An antibody at this site has to handle a helical face crowded with acidic side chains, with exposed prolines, small hydrophobic patches and arginines close by. The target is an SRPBCC domain-containing protein from Ruania, possibly just one domain of it. Every structure and binding outcome here comes from prediction, and nothing has been measured.

Target sequence: MSDIEVTVPLAADAAHAFSVYVAGLWWPPAWSEDPERFERLVLQPRVGGRVLARYTGGREDDWGEVLDYQPGRRLQHTYAHASGVPSLITAEFVDRDEGGSDLHFRHGGWTAENDQDRPMAAVWADQLDVFAEMSERDPRPPRTPPD

Starting Fv: VH: QVQLQQSGAELVKPGASVKLSCKASGYNFTSSFHYWVKQRPGQGLEWIGEIYPHLEITNFNEKFKSKATLTVDKSSSTAYMQLSSLTSEDSAVYYCTRGFRRDYWGQGTLVTVSA VL: DIQMTQSPASLSVSVGETVTITCRASENVRRALAWYQQKQGKSPQLLVYAASFLKDGVPSRFSGSGSGTQYSLKINSLQSEDFGSYYCQHSYSVPLTFGGGTKLEIK

Computed backbone of the complex, before any changes:
């Protein structure tokens, strides 16, 4: 099972793009248990931090664990599936010499047990374009305390 | 395939309201930005505002904040713009478009405000 | 609001020529800058996003460049289908204003 890999060119620099990415407002609500109430993905900003789905009204579901957290550069975390075998998401942000940055996105960790949960690359490309649009804006996304 | 199908032309009287529709297909409507843009005859483009259907997040050009109301129906993947208290200055073609990078524009809806 | 000053307002050129259209923002827009083409009677179409990246399917004779407050769209070896109007738009802050447009006409 091959990794899904998407490269997304961004107008924003890596530091800003990373901050928008980890704010989690761009995450697809359809991938949650309650899309109508899904509010954001929450990533606790440290190795061993939790990956949480936060819903309106304060409910949270635990979706995984942060494995690497380098502000402005790199995030890696697990992602839970119904099969009980998690996949792995890696987001790496690299400044371009001429300005802006690139996001190198990878969704891997696919096995025979969780392969039915593997999305098409085009699904990620579309959703990461939503992230890219959000990252172009004035950098005043809501500041959410990490816990 | 991606499509944005806008409602048909409107001929309306001053002071009335009109509700324009923009039906989307072929992409994730709920998790995409949708813009509305005005173009008067022979003139340039004006950005009216946007809606992100998930949680109905909206932002407006201040010029249009009291003129336009943006809503969606997620079950039918349709965006709406209501224009109120119409005047001759509101006579224009109105476009809906999804977020840029992979943008598509609807075909436009002509609104003519005539006594 | 960030104002986008686009120049020239109109330009008469022949097929095969190279043209450059410029867009100046009243504030730094951080390369959050797009270019659109609009042919008479049609909807606008995206050409360039993030200042310099071509939308899929756009011919390579189009290129965008710039940073900060100064941006340009260049069309090499103009083709007959390239006549129409061109607009820049920033996406940095609400409102996402357009430039005034450039009408490109056949000489």
């Amino acid at each position: 099972m091959s990794d899904i890999e998407v490269t997304v060119p961004l107008a924003a620099d890596a530091a800003h793009a990373f901050s928008v990415y980890v704010a989690g407002l761009w995450w697809p609500p359809a991938w949650s248990e309650d899309p109508e109430r899904f509010e954001r993905l929450v990533l606790q900003p440290r190795v061993g931090g939790r990956v949480l789905a936060r819903y309106t009204g304060g409910r949270e579901d635990d979706w995984g664990e942060v494995l690497d957290y380098q502000p402005g550069r790199r995030l890696q975390h697990t992602y839970a599936h119904a099969s009980g075998v998690p996949s792995l998401i890696t987001a790496e942000f690299v400044d371009r010499d001429e300005g802006g940055s690139d996001l190198h996105f990878r969704h891997g960790g696919w096995t025979a047990e969780n392969d039915q949960d593997r999305p098409m690359a085009a699904v990620w490309a579309d959703q990461l374009d939503v992230f890219a649009e959000m990252s172009e804006r004035d950098p005043r996304p809501p500041r959410t305390p990490p816990d | 395939q991606v499509q944005l199908q806008q409602s048909g032309a409107e001929l309306v009287k001053p002071g009335a309201s009109v509700k324009l529709s923009c039906k989307a297909s072929g992409y994730n409507f709920t998790s995409s930005f949708h813009y509305w843009v005005k173009q008067r005859p022979g003139q340039g483009l004006e950005w009216i505002g946007e809606i992100y259907p998930h949680l109905e997040i909206t932002n407006f050009n201040e010029k249009f904040k009291s003129k336009a109301t943006l809503t969606v129906d997620k079950s039918s993947s349709t965006a709406y713009m209501q224009l109120s208290s119409l005047t001759s200055e509101d006579s224009a073609v109105y476009y809906c478009t999804r977020g840029f990078r992979r943008d598509y524009w609807g075909q436009g809806t002509l609104v003519t405000v005539s006594a | 609001d960030i104002q986008m000053t686009q120049s020239p307002a109109s330009l008469s050129v022949s097929v095969g020529e190279t043209v450059t259209i410029t867009c100046r923002a009243s504030e730094n827009v951080r390369r959050a800058l797009a270019w659109y083409q609009q042919k008479q009677g049609k909807s606008p179409q995206l050409l360039v996003y993030a200042a310099s990246f071509l939308k899929d399917g756009v011919p390579s004779r189009f290129s965008g460049s710039g940073s900060g407050t100064q941006y340009s769209l260049k069309i090499n070896s103009l083709q007959s289908e390239d006549f129409g109007s061109y607009y820049c738009q920033h996406s940095y802050s609400v409102p996402l204003t357009f430039g005034g447009g450039t009408k490109l006409e056949i000489k």

Binder residues are marked HC (heavy chain) or LC (light chain), and unmarked residues belong to the target. Numbering is sequential along each chain, not Kabat. Each mutant is compared with the baseline, the best design so far.

## HC R101Y

HC R101, in CDR-H3, forms salt bridges with D129 and E136, packs against D129 and A132, and hydrogen-bonds to the P9 backbone. With tyrosine here, the mutant ranks lower. The ring covers D129, A132 and E136 and hydrogen-bonds to E136, but that apparently cannot replace the positive charge and the link to P9.

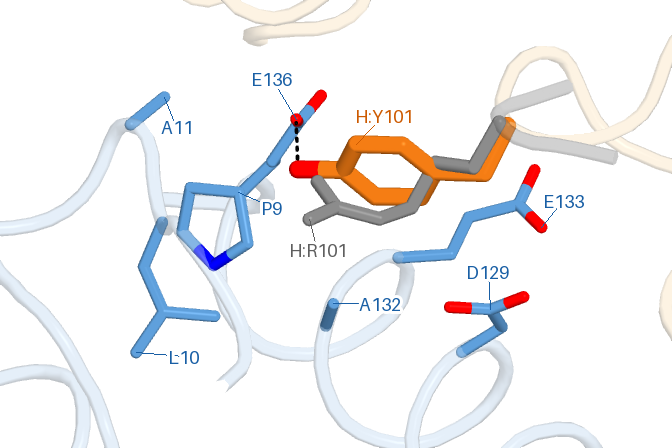
HC R101Y beside P9, D129 and E136, with the old side chain gray, the new one orange and target residues blue. Each close-up shows one of several predicted models, with close polar atoms joined by dashes; the text counts only contacts that most of the models share.

## LC R31N

In CDR-L1, LC R31 touches G99 and sits near the like-charged R96. Swapping it for asparagine leaves predicted binding essentially unchanged, so the baseline stays. The new side chain rests on A11. The repulsion may be mild, or its relief may be offset by losing G99.

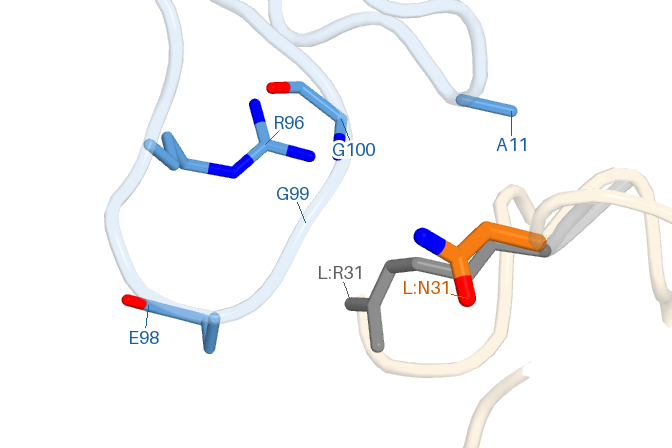
LC R31N near A11, R96 and G99.

## HC R101N

This edit puts a short amide in place of the arginine bridging D129 and E136. Predicted binding is reduced. Asparagine keeps only a hydrogen bond to D129. Together with the tyrosine mutant, this suggests the position needs charge and reach as well as hydrogen bonding.

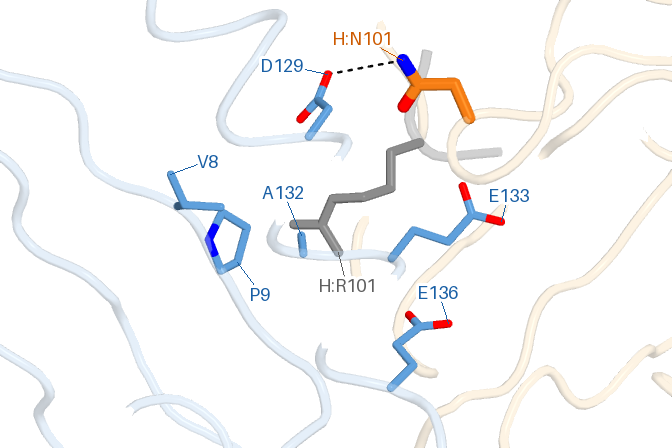
HC R101N with P9, D129 and E136.

## HC S31L

HC S31 in CDR-H1 only grazes P28, P29, Q127 and V130. The leucine mutant ranks far lower. Leucine packs against P29, but across the interface LC Y92 loses its packing with R137 and D138. The extra bulk may shift how the whole Fv sits.

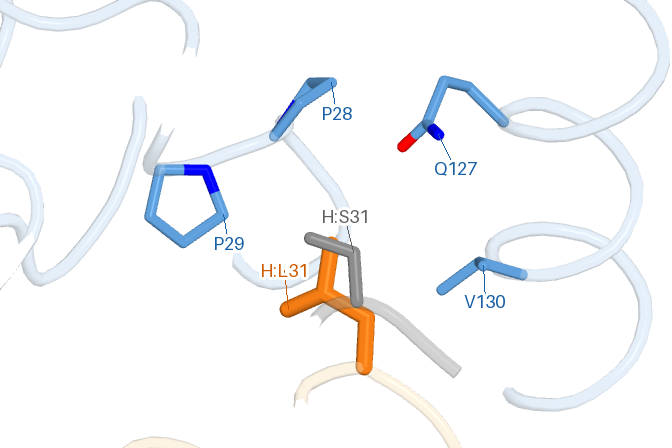
HC S31L among P28, P29, Q127 and V130.

## HC E50P

HC E50, in CDR-H2, forms a salt bridge with R137. With proline, the Fv is less likely to bind, by the model. Proline makes no lasting contact, and although HC Y35 picks up a hydrogen bond to R137, the HC R101 salt bridge to D129 goes. Both the missing charge and proline's backbone constraints could contribute.

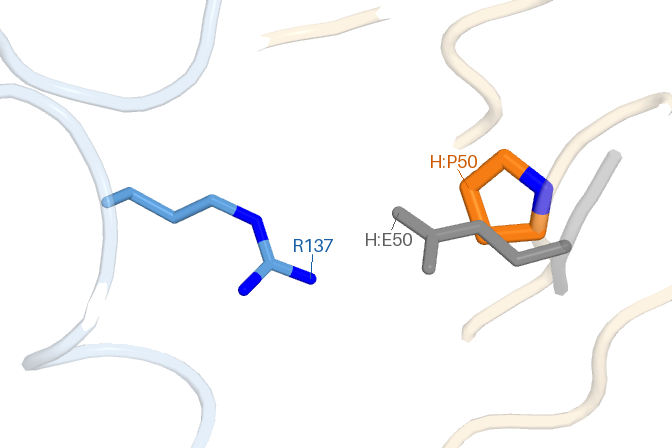
HC E50P next to R137.

## LC S91D

LC S91 in CDR-L3 hydrogen-bonds to E136. Changing it to aspartate reduces predicted binding. The new carboxylate lies close to that of E136, so repulsion is the likely cause. LC L96 also loses contact with R137.

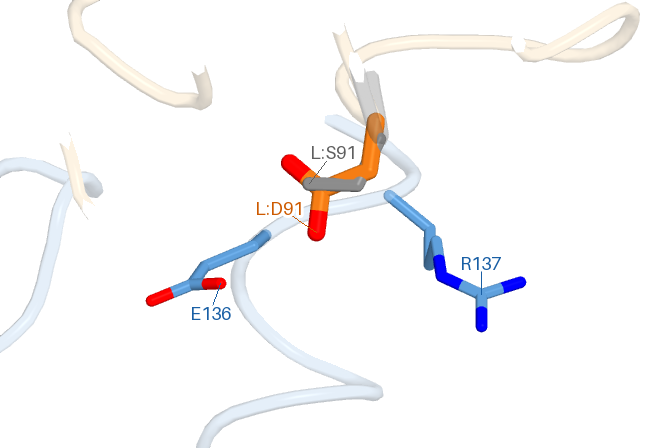
LC S91D with E136 and R137.

## HC Y52F

HC Y52 in CDR-H2 lies against V130 and M134, and this edit removes only its hydroxyl. The mutant ranks higher and becomes the baseline. Phenylalanine keeps the same partners, while HC R102 trades its D129 salt bridge for packing on V130. A purely nonpolar ring probably suits this greasy patch better.

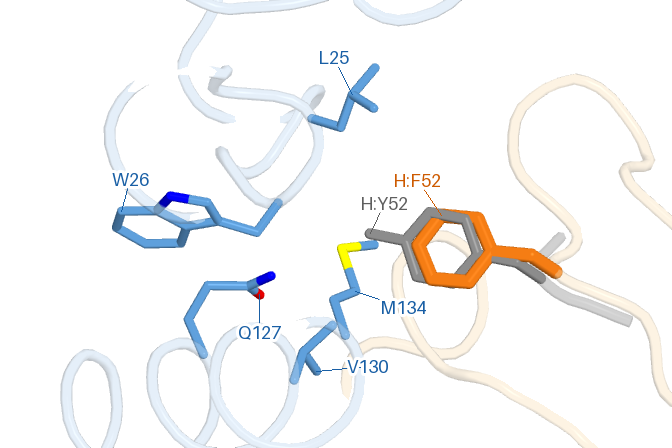
HC Y52F by V130 and M134.

## LC Y49D

The framework residue LC Y49 packs against P9. With aspartate, predicted binding is sharply reduced. The model cannot place this mutant with confidence, so there are no new contacts to interpret. Plausibly, a small acid near E136 is a poor substitute for an aromatic ring against proline.

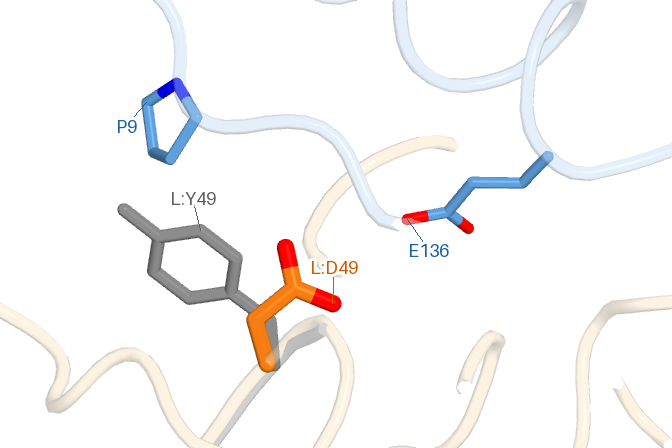
LC Y49D near P9 and E136.

## LC Y49R

Here the tyrosine against P9 becomes arginine. The mutant ranks far lower. Arginine hydrogen-bonds to the P9 backbone, while HC R101 loses its own bond there. Since both charges fare badly, the loss of ring packing looks like the common cause.

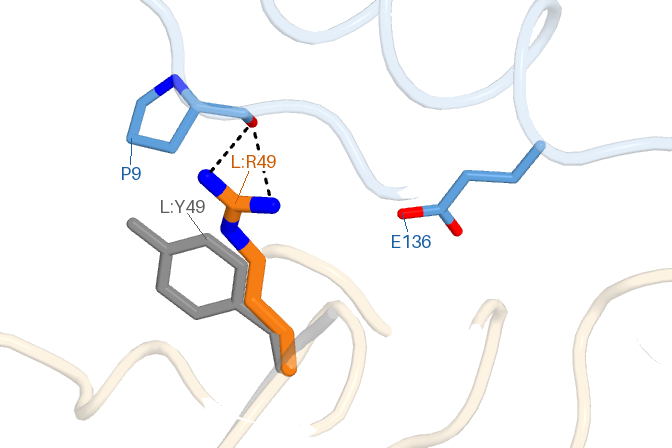
LC Y49R with P9 and E136.

## HC G99Y

HC G99 in CDR-H3 makes only marginal contact with E133. Tyrosine makes the Fv less likely to bind, by the model. The ring packs against E133, but HC R102 leaves V130 to pair with D129 again, and LC Y92 loses R137. The loop may need glycine's compactness or flexibility.

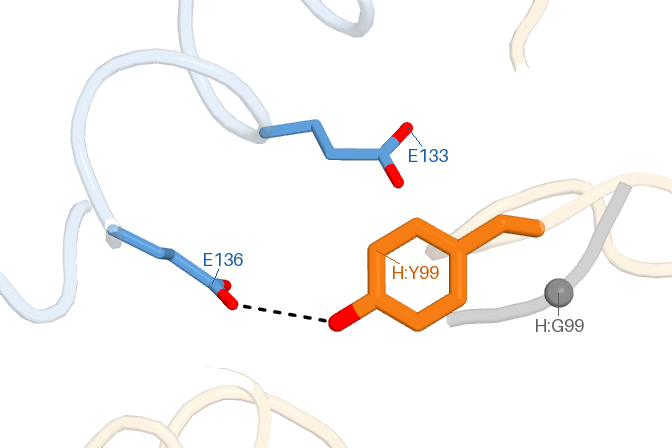
HC G99Y beside E133 and E136.

## LC A32D

LC A32, in CDR-L1, sits against E136. An aspartate here ranks far lower. No reliable complex is predicted, but pressing a larger, negative side chain against a glutamate is a likely explanation.

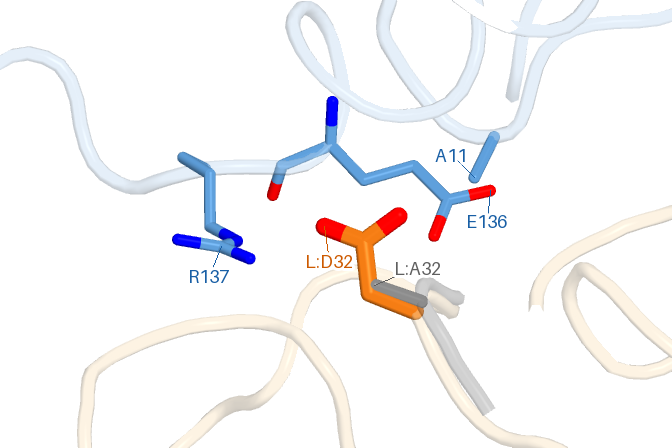
LC A32D overlaid on the earlier design's pose, with A11, E136 and R137.

## LC F53L

LC F53 in CDR-L2 contacts both P9 and R96. With leucine, predicted binding is reduced. Leucine keeps P9 but not R96, and LC Y49 comes off P9 too. The broad, flat ring probably holds this patch together better than a branched chain does.

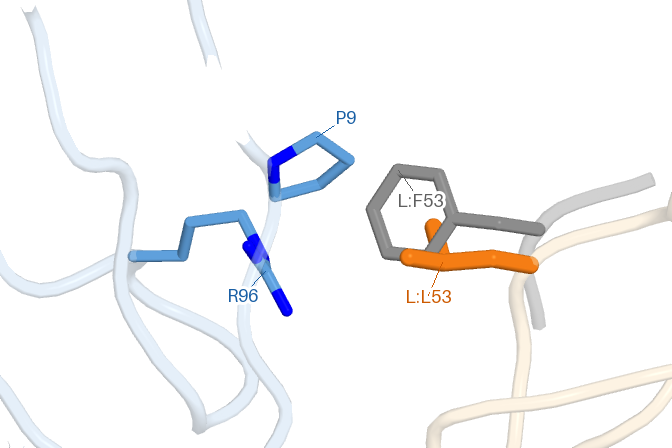
LC F53L near P9 and R96.

## LC S91G

This edit removes the serine side chain that hydrogen-bonds to E136. Predicted binding is improved, and the mutant, which also carries HC Y52F, becomes the baseline. Glycine just brushes E136 and R137, while new hydrogen bonds join HC N28 to Q127 and the HC F100 backbone to E133. Considering the aspartate result too, room beside E136 seems more useful than a polar side chain.

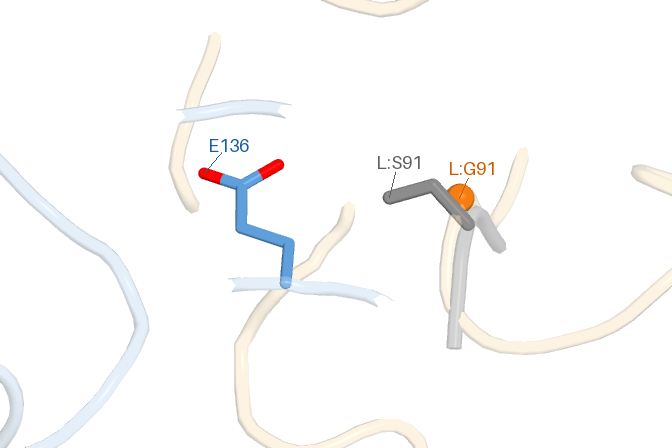
LC S91G next to E136.

## LC Y49R with LC G91

The tyrosine that packs against P9 is again changed to arginine, now on the baseline with LC G91. By the model, this mutant is much less likely to bind. Arginine again hydrogen-bonds to the P9 backbone, but this time HC R101 keeps its bond. That points to the missing ring more than to competition between the arginines.

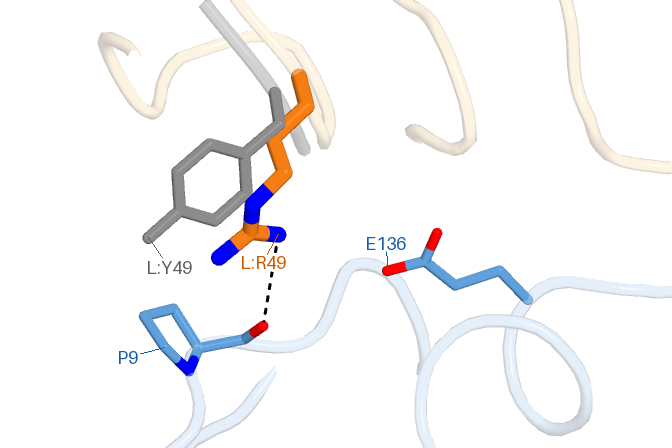
LC Y49R on this baseline, with P9 and E136.

## HC R102S

HC R102 in CDR-H3 forms a salt bridge with D126 and leans on D129. The serine mutant ranks higher and becomes the baseline. Serine has no steady contact, so its own interactions don't explain the gain. HC N28 and HC S31 now pack against P28, and the HC S31 backbone hydrogen-bonds to Q127, although the HC K74 salt bridge to E36 is lost. Removing the long side chain may let CDR-H1 settle closer.

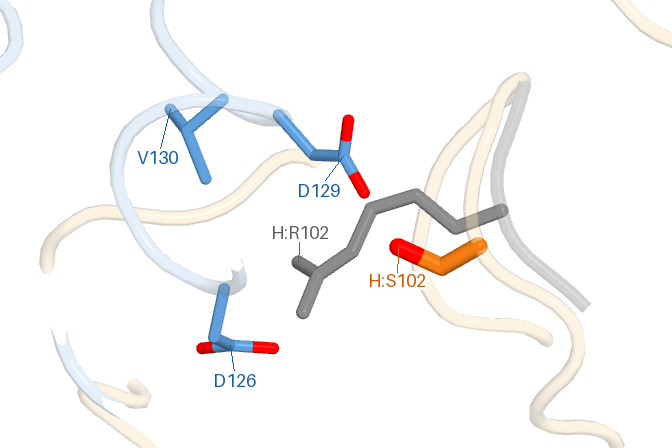
HC R102S near D126, D129 and V130.

## What the target wants

The best design combines HC Y52F, LC S91G and HC R102S. It ranks far higher than the start, and its interface is predicted with confidence.

Final Fv: VH: QVQLQQSGAELVKPGASVKLSCKASGYNFTSSFHYWVKQRPGQGLEWIGEIFPHLEITNFNEKFKSKATLTVDKSSSTAYMQLSSLTSEDSAVYYCTRGFRSDYWGQGTLVTVSA VL: DIQMTQSPASLSVSVGETVTITCRASENVRRALAWYQQKQGKSPQLLVYAASFLKDGVPSRFSGSGSGTQYSLKINSLQSEDFGSYYCQHGYSVPLTFGGGTKLEIK

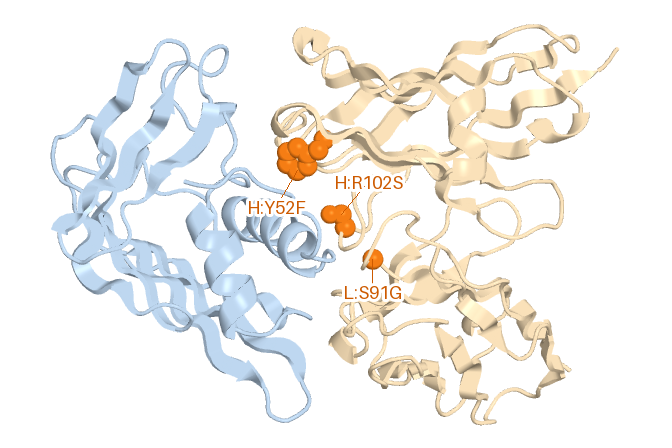
The final complex, with the target pale blue, the binder pale orange and the changed side chains as orange spheres.

The predictions favor well-placed charges: arginine at HC 101 spanning D129 and E136, and glutamate at HC 50 facing R137. Not every salt bridge is worth keeping, since serine does better at HC 102, and HC R98 pairs with D126 in the final model.

They also favor aromatic rings, with phenylalanine at HC 52 on V130 and M134, and LC Y49 and LC F53 around P9. HC F33, HC F100 and LC Y92 line the stretch from E133 to D138, though no edit tests them.

Elsewhere, the model prefers small residues: serine at HC 31, glycine at HC 99 and LC 91, and alanine at LC 32. It disfavors added bulk at HC 31 or HC 99, either charge at LC 49, and acidic side chains next to E136.